# Fitting a nanobody to a basic patch on MazF

A surface crowded with lysine and arginine poses a chemical dilemma. Their charged tips can pair with acids, but their long hydrocarbon stems can also pack against nonpolar groups, and burying any charge costs it its water. The target here was such a surface on the mRNA interferase MazF from an unclassified Candidatus Kentron, and the binder was a nanobody.

Target sequence: MPSMTTYNFGDVVLVGFPFTDLQTTKKRPAVVISRKTYQQNRPDVILMAVTSRIRQPLATGEAMLKDWQVAGLARPSVLKPLIATLEQRRIVKVMGRLSVADMADLDVLIQTILGNSPHE

Starting nanobody: QVQLQESGGGLVQPGGSLRLSCAASGDTSSIYDVGWYRQSPGKQRELVATIDEDGDTFHVYSVKGRFTISRENAKNAWYLQMNSLKPEDTGVYYCHAELTKPGDSWGQGTQVTVSS

A model of the two together, with the target as the first chain:
């Protein structure tokens, strides 16, 4: 029997992301940004989008992933300020995990995007 | 299940060209991303190029401008056009498919040797 899978902050997952879903067959990488305690009390996770469509200079709320290959991504990629709450069952698989450096950048990015999230 | 078979490797002189092919069979509709990787003697397998289902590509710096990954219109074959080959391009080239389901698939590899 498969156990309930919980995801760590900074996990890179393959997921059916709703903002691109015209037919639901396309999957995209995303980063888990919700805490395990949130996930344990709800059937969903909160994700931040990843894109390989990179434009320089990066826009406010974007951050380059320094260690994209170690994270399980196929191309140089950017975190985007596109955040969604999705059911855990939409996650196809874990592709990898952000490096320590990219995790730190993600923390900074979340504080840049969200108003009162930095409390704590 | 997805099966991949590479072909097109061989021996070429420096400056020559080769075209590698990767043919997929089985559950090919589950293929989300395809890449070419290579393993040189004494080294770890390394990424060469990738292409996604929308046709967006990436090539590592050492091959950019010389190699071109591409996809057949029928979406069950992929190619790596290798031009201006150098001795350092020598290695076994593998096709890799990332799937929209758990797991992935690797081909068995095709040898490329660039030598005078």

Numbering runs sequentially along each chain rather than by an antibody scheme. Every structure and outcome below was computed, and nothing was measured in a lab. Each variant was built on and compared with the baseline, the best design up to that point. Mutations are always in the nanobody.

## Around Val92 and Arg75

The first variant was Lys101→Arg in CDR3, where the lysine only grazed the target's Val92 and Lys93. Predicted affinity was essentially unchanged, and the baseline stayed. Arginine was just as peripheral, so the swap probably had little to act on.

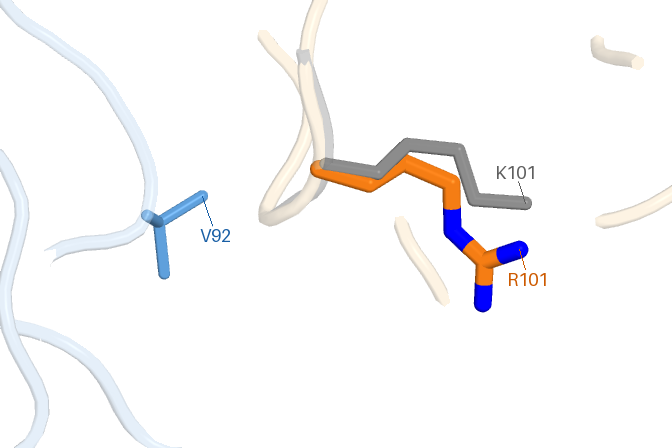
Lys101→Arg near Val92, with the old side chain gray, the new one orange and the target blue. The close-ups each come from a single predicted structure, whose polar contacts are dashed; the description keeps to bonds found in a majority of the models.

Next came Thr50→Gln, Asp52→Tyr and Asp56→Gln in CDR2. Thr50 had packed on the target's Ala74 and hydrogen-bonded to its backbone and to Arg75. Asp52 had lain against Arg75 in a salt bridge, and Asp56 had paired with Arg53. The variant was expected to be a far weaker binder. No reliable pose emerged, and the blame could not be divided among the mutations.

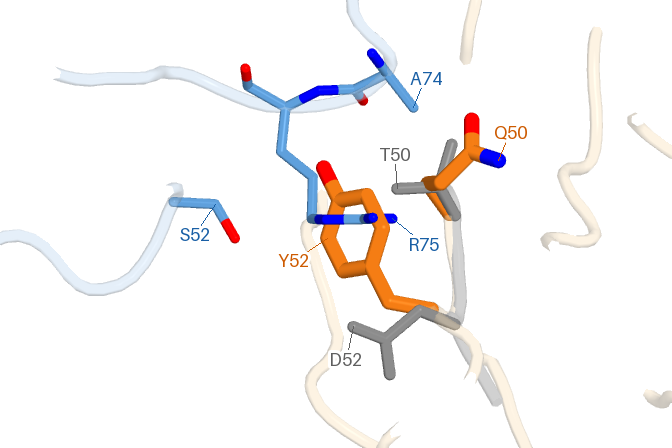
Asp52→Tyr and Thr50→Gln, overlaid on the earlier pose beside target Ser52, Ala74 and Arg75.

Another variant combined Tyr32→Val, Glu53→Asp and Thr57→Tyr. Tyr32, in CDR1, had rested on the target's Leu14, while in CDR2 Glu53 had paired with Arg28 and Thr57 had brushed Arg75. It underperformed badly in silico and could not be placed with confidence. The shorter side chains at 32 and 53 may have fallen short of their partners, though neither was tested alone here.

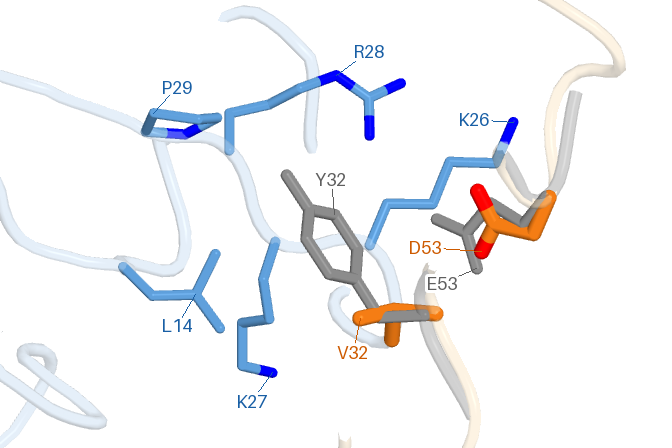
Tyr32→Val and Glu53→Asp, overlaid on the earlier pose beside target Leu14 and Lys26 through Pro29.

Asp33→Tyr replaced a CDR1 acid that formed a salt bridge with the target's Arg75. This was predicted to weaken binding greatly, and the docking became uncertain. In this background, the ring apparently could not make up for the lost charge pair.

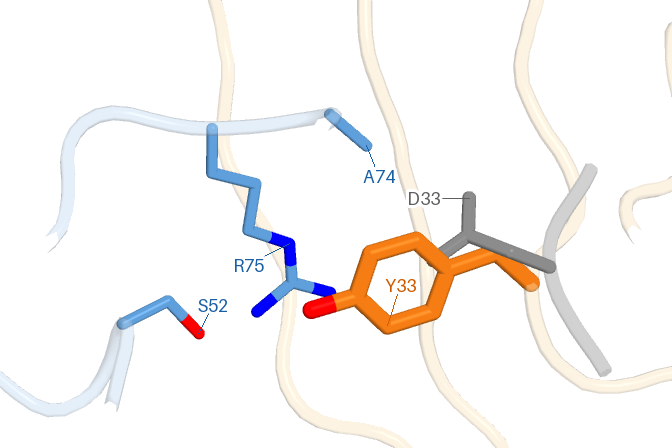
Asp33→Tyr near target Ser52, Ala74 and Arg75.

Asp56→Ile changed the CDR2 partner in the salt bridge to the target's Arg53. Predicted affinity was higher, and this became the baseline. Isoleucine packed against the same arginine, suggesting that nonpolar contact was worth more here than a charge pair competing with water.

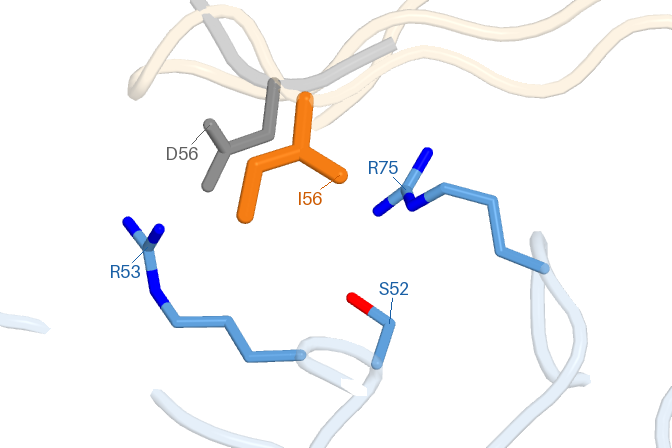
Asp56→Ile near target Ser52, Arg53 and Arg75.

Asp52→Leu made a similar swap at the acid that lay against the target's Arg75 and paired with it. The result was expected to be a much weaker binder, with no dependable pose. Leucine is close to aspartate in shape, which pointed to the missing carboxylate as the cause.

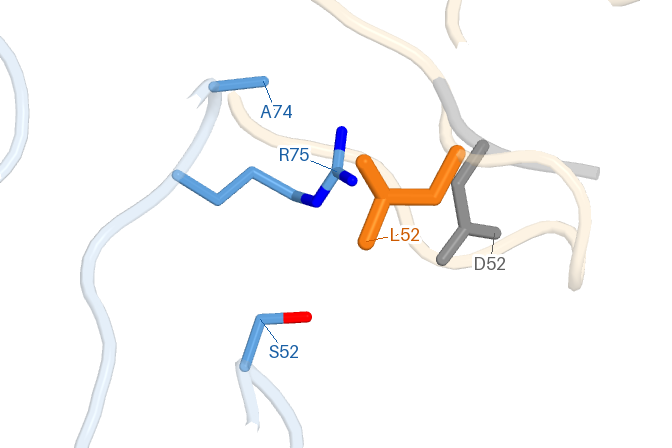
Asp52→Leu, overlaid on the earlier pose beside target Ser52, Ala74 and Arg75.

Asp33→Tyr was then tried with Asp54→Glu and Phe58→Trp. In the baseline, Asp33 paired with the target's Arg75, Asp54 paired with Lys26 and Arg53, and Phe58 lay on Trp68, Arg75 and Pro76. The combination outperformed in silico, and all three mutations were carried forward.

Tyr33 packed on the target's Leu73 and Ala74 and hydrogen-bonded to the Gly72 backbone. Glu54 kept only the Lys26 bridge, and Trp58 covered the same residues as phenylalanine had. The binder's Tyr32 also reached Met95. Around Arg75, Ile56 gained packing, while Thr50 lost its hydrogen bond and Asp52 lost its packing but kept its salt bridge. No single mutation could take the credit. Since Tyr33 had fared so poorly alone, its fit probably depended on the other changes, possibly including the earlier Ile56.

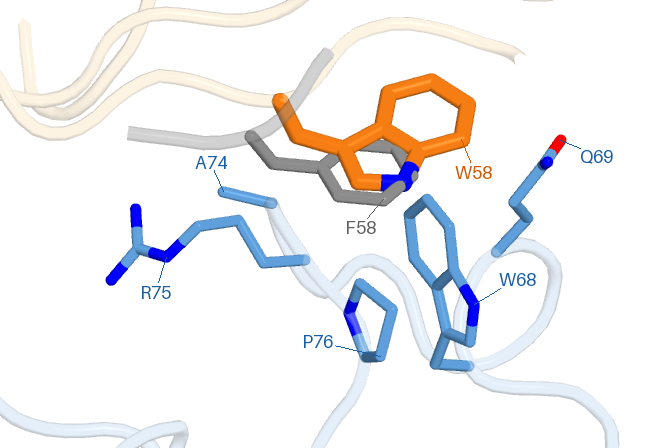
Phe58→Trp near target Trp68, Gln69, Ala74, Arg75 and Pro76.

## The Lys93 strand and Leu14

Tyr33→Lys, Leu99→Glu and Thr100→Tyr came as a set. Tyr33 had held the target's Gly72–Ala74 loop, the Leu99 backbone had hydrogen-bonded to Lys93, and Thr100 had packed on Lys27. Predicted affinity was far lower, and no convincing complex formed. A lysine close to the target's Arg75 may have been repelled, but that effect was not isolated.

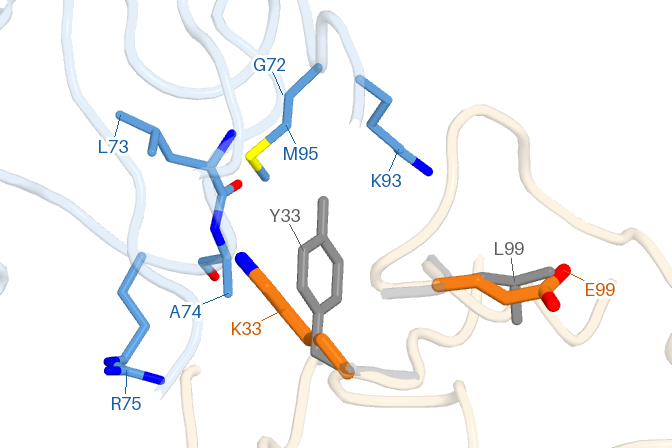
Tyr33→Lys and Leu99→Glu, overlaid on the earlier pose beside target Gly72 through Arg75, Lys93 and Met95.

Gly103→Pro altered a CDR3 residue whose backbone hydrogen-bonded to the target's Lys93. The mutation was predicted to weaken binding severely and left the pose unresolved. Proline lacks an amide hydrogen and cannot adopt many of glycine's backbone angles, so it probably distorted the loop.

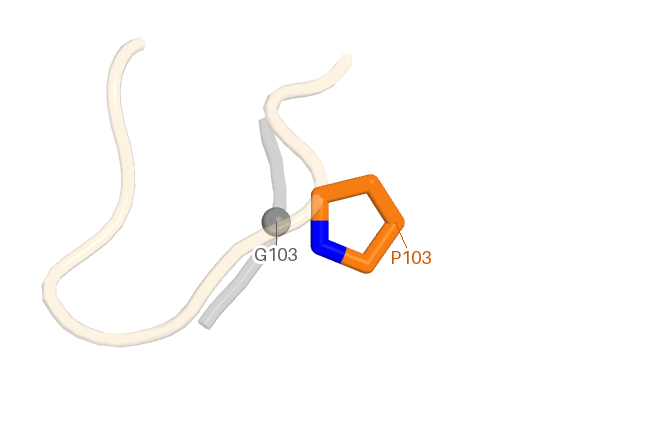
Gly103→Pro, overlaid on the earlier pose, with no target residue near enough to be drawn.

Tyr32→Ile exchanged the ring that packed on the target's Leu14 and Met95 for a branched aliphatic group. This variant underperformed in silico. Isoleucine made only glancing contact with either residue, so hydrophobicity without the ring's reach seemed insufficient.

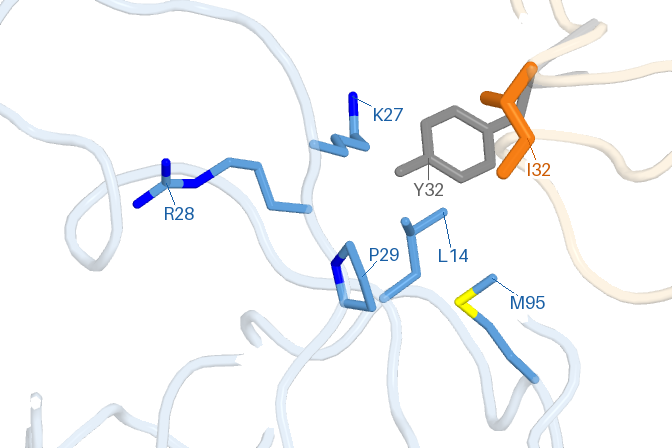
Tyr32→Ile near target Leu14, Lys27, Arg28, Pro29 and Met95.

Asp52→Tyr, Glu98→Trp and Thr100→Trp introduced aromatics together. Asp52 had paired with the target's Arg75, Glu98 had paired with Lys93, and Thr100 had touched Lys27. A far weaker binder was expected, and its placement was unreliable. Losing Asp52 might have been enough, given the leucine result, although the tryptophans could have added crowding.

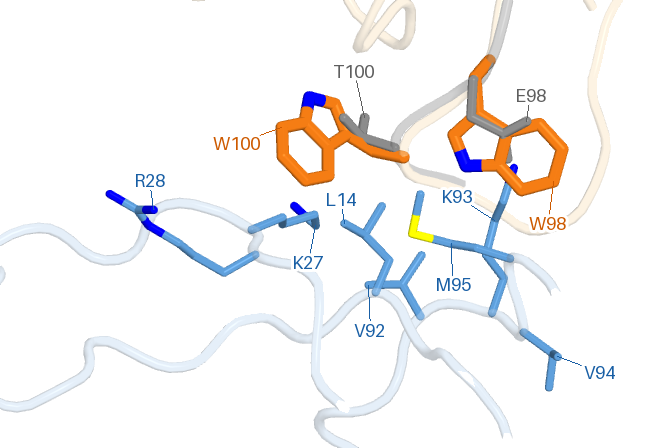
Glu98→Trp and Thr100→Trp, overlaid on the earlier pose beside target Leu14, Lys27, Arg28 and Val92 through Met95.

## Ala74 and the basic side chains

Thr50→Val replaced a hydroxyl with a methyl on the residue that packed on the target's Ala74 and hydrogen-bonded to its backbone. Predicted affinity dropped sharply. Valine kept the packing but lost the hydrogen bond. With the shapes so alike, the likely cost was a backbone polar group left covered and unpartnered.

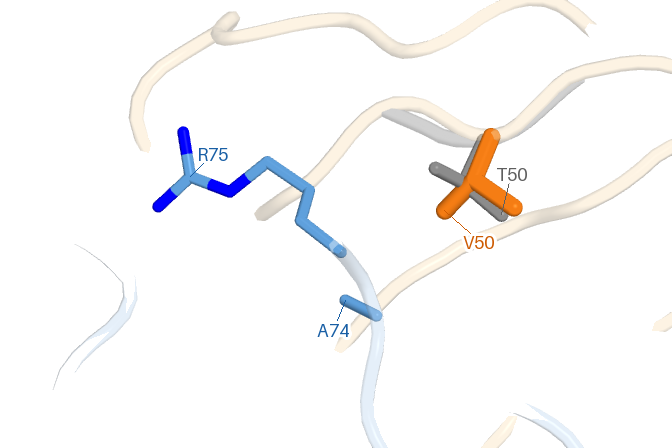
Thr50→Val near target Ala74 and Arg75.

Glu98→Thr removed the CDR3 acid that formed a salt bridge with the target's Lys93. In silico it performed about as well as the baseline, which was retained. Threonine scarcely reached Lys93, while the binder's Tyr32 gained a hydrogen bond to the Lys27 backbone. Either the bridge was worth little or the new bond offset its loss.

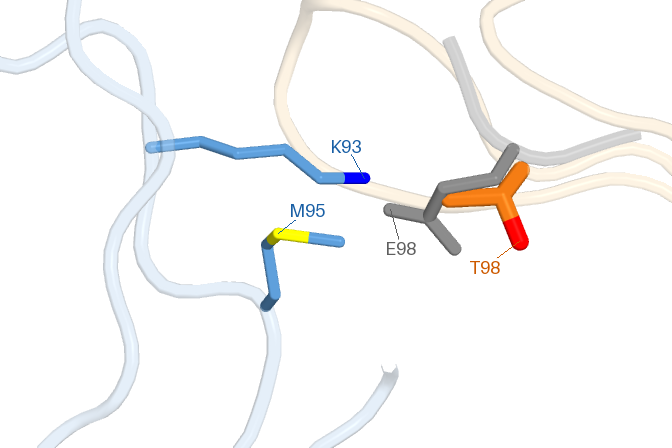
Glu98→Thr near target Lys93 and Met95.

Glu98→Asp shortened that same partner of Lys93 while keeping its charge. It was predicted to weaken binding. The salt bridge survived, but the binder's Lys101 lost a backbone hydrogen bond to Lys93. Pairing through a shorter side chain may have pulled the loop out of position.

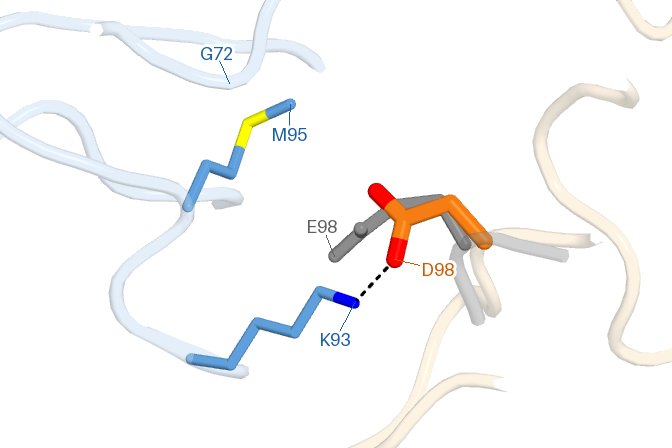
Glu98→Asp near target Gly72, Lys93 and Met95.

Asp52→Asn turned the acid paired with the target's Arg75 into a neutral amide. It underperformed by a wide margin in silico and yielded no trustworthy pose. Asparagine preserves size and polarity, so this was the clearest sign that the charge itself mattered.

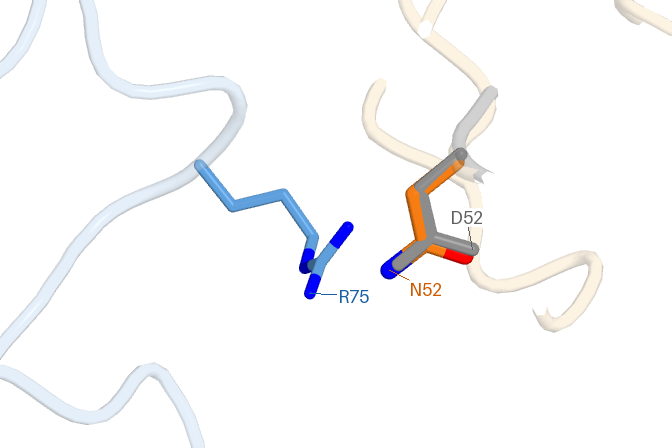
Asp52→Asn, overlaid on the earlier pose beside target Arg75.

Ile56→Asp restored the original residue where isoleucine now packed on the target's Arg75. Predicted affinity was lower. Aspartate still touched Arg75, and both it and the binder's Glu54 formed salt bridges with Arg53. Those pairs apparently did not repay the cost of stripping water from the acid, in keeping with the earlier preference for isoleucine.

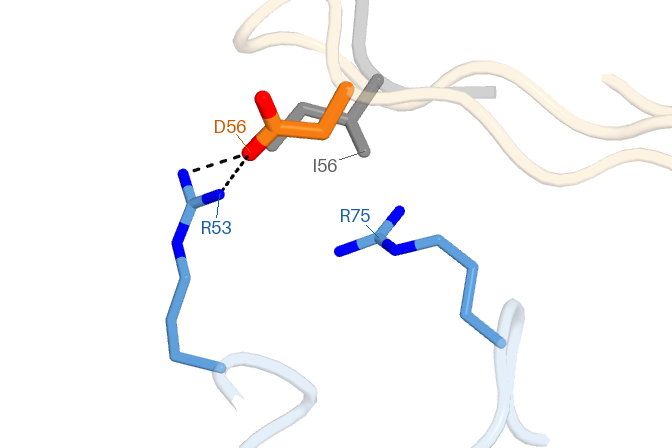
Ile56→Asp near target Arg53 and Arg75.

## Leu14, Met95 and the Gly72 loop

Tyr32→Met, Glu98→Gln and Thr100→Trp were tested together. Tyr32 had covered the target's Leu14 and Met95, Glu98 had paired with Lys93, and Thr100 had packed on Lys27. The variant was expected to be a weaker binder.

Met32 kept only Leu14, and Gln98 hydrogen-bonded to Lys93. Trp100 packed on Leu14 and Lys27 and made a backbone hydrogen bond with the latter. Elsewhere in the binder, Pro102 met Val92 and Glu54 lost its bridge to Lys26. With gains and losses so mixed, the contacts did not single out a cause.

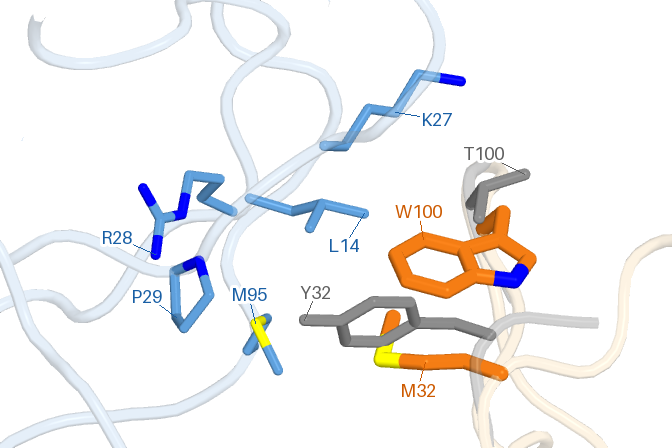
Tyr32→Met and Thr100→Trp near target Leu14, Lys27, Arg28, Pro29 and Met95.

Glu98→Leu put a hydrocarbon in place of the acid paired with the target's Lys93. It was predicted to strengthen binding and became the baseline. Leucine packed on both Lys93 and Met95. The binder's Tyr32 traded Met95 for packing and a backbone hydrogen bond with Lys27, and Thr100 reached Leu14. Alongside the threonine and aspartate results, this suggested that position 98 gained more from nonpolar filling than from charge.

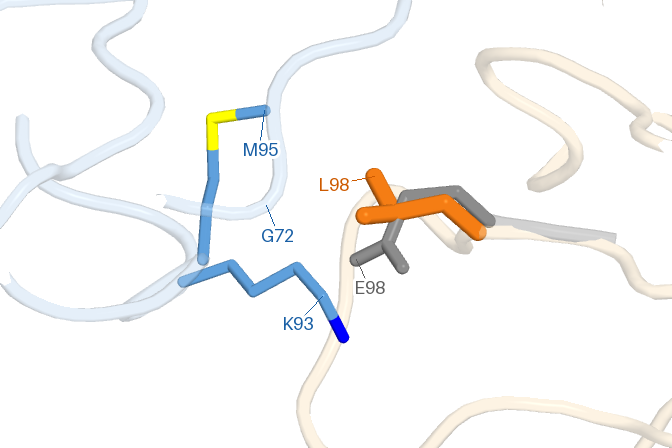
Glu98→Leu near target Gly72, Lys93 and Met95.

Tyr33→Leu, Thr50→Val and Ile56→Ser formed another set. Tyr33 had lain along the target's Gly72–Ala74 loop, hydrogen-bonding to the Gly72 backbone. Thr50 had packed on Ala74 and bonded to its backbone, and Ile56 had rested on Arg75. Predicted affinity was much lower, with no credible pose, so the baseline stood. Val50 had already been costly alone, and the share of the other mutations could not be separated.

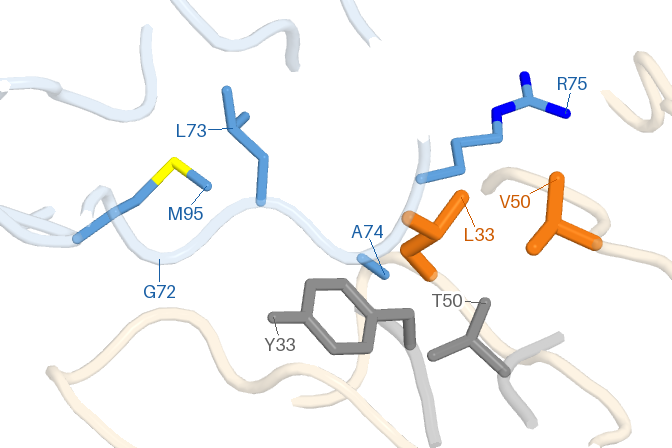
Tyr33→Leu and Thr50→Val near target Gly72 through Arg75 and Met95.

## What MazF wants from a binder

The best design carried Asp33→Tyr, Asp54→Glu, Asp56→Ile, Phe58→Trp and Glu98→Leu. It was expected to be a far stronger binder than the starting nanobody, and its interface was modelled with confidence.

Final nanobody: QVQLQESGGGLVQPGGSLRLSCAASGDTSSIYYVGWYRQSPGKQRELVATIDEEGITWHVYSVKGRFTISRENAKNAWYLQMNSLKPEDTGVYYCHALLTKPGDSWGQGTQVTVSS

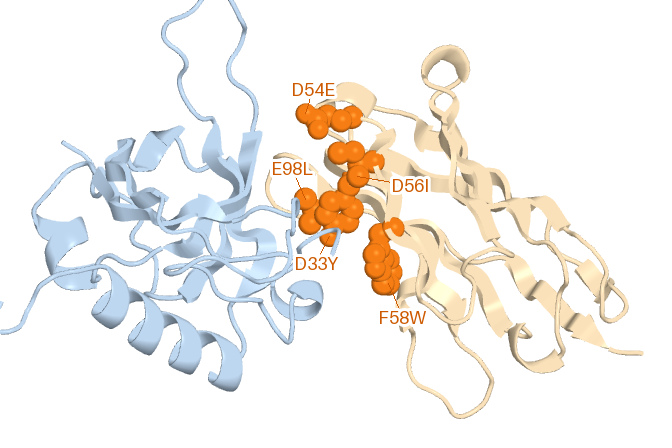
The final complex, with the target pale blue, the nanobody pale orange and the side chains that differ from the start as orange spheres.

The predictions favored selective use of charge. The binder needed an acid at 52 facing the target's Arg75, and even asparagine was no substitute. Positions 56 and 98 did better with aliphatic side chains, isoleucine against Arg75 and leucine against Lys93 and Met95. Glu54 and Asp104 paired with the target's Lys26 and Lys93, though neither was tested alone.

They also favored polar groups that met the target's backbone: the Thr50 hydroxyl at Ala74, and Tyr32 at Lys27, with its ring reaching Leu14. Tyr33 along the Gly72 loop and Trp58 over Trp68, Arg75 and Pro76 were supported only as part of a combination. CDR3 held Lys93 through the backbone of Leu99, Lys101 and Gly103, while the side chain at 101 could be lysine or arginine.

The changes to avoid, on these predictions, were neutralizing Asp52, removing the hydroxyl at 50, shrinking Tyr32, putting proline at 103, and placing aspartate at 56 or 98 merely because a positive charge lay nearby.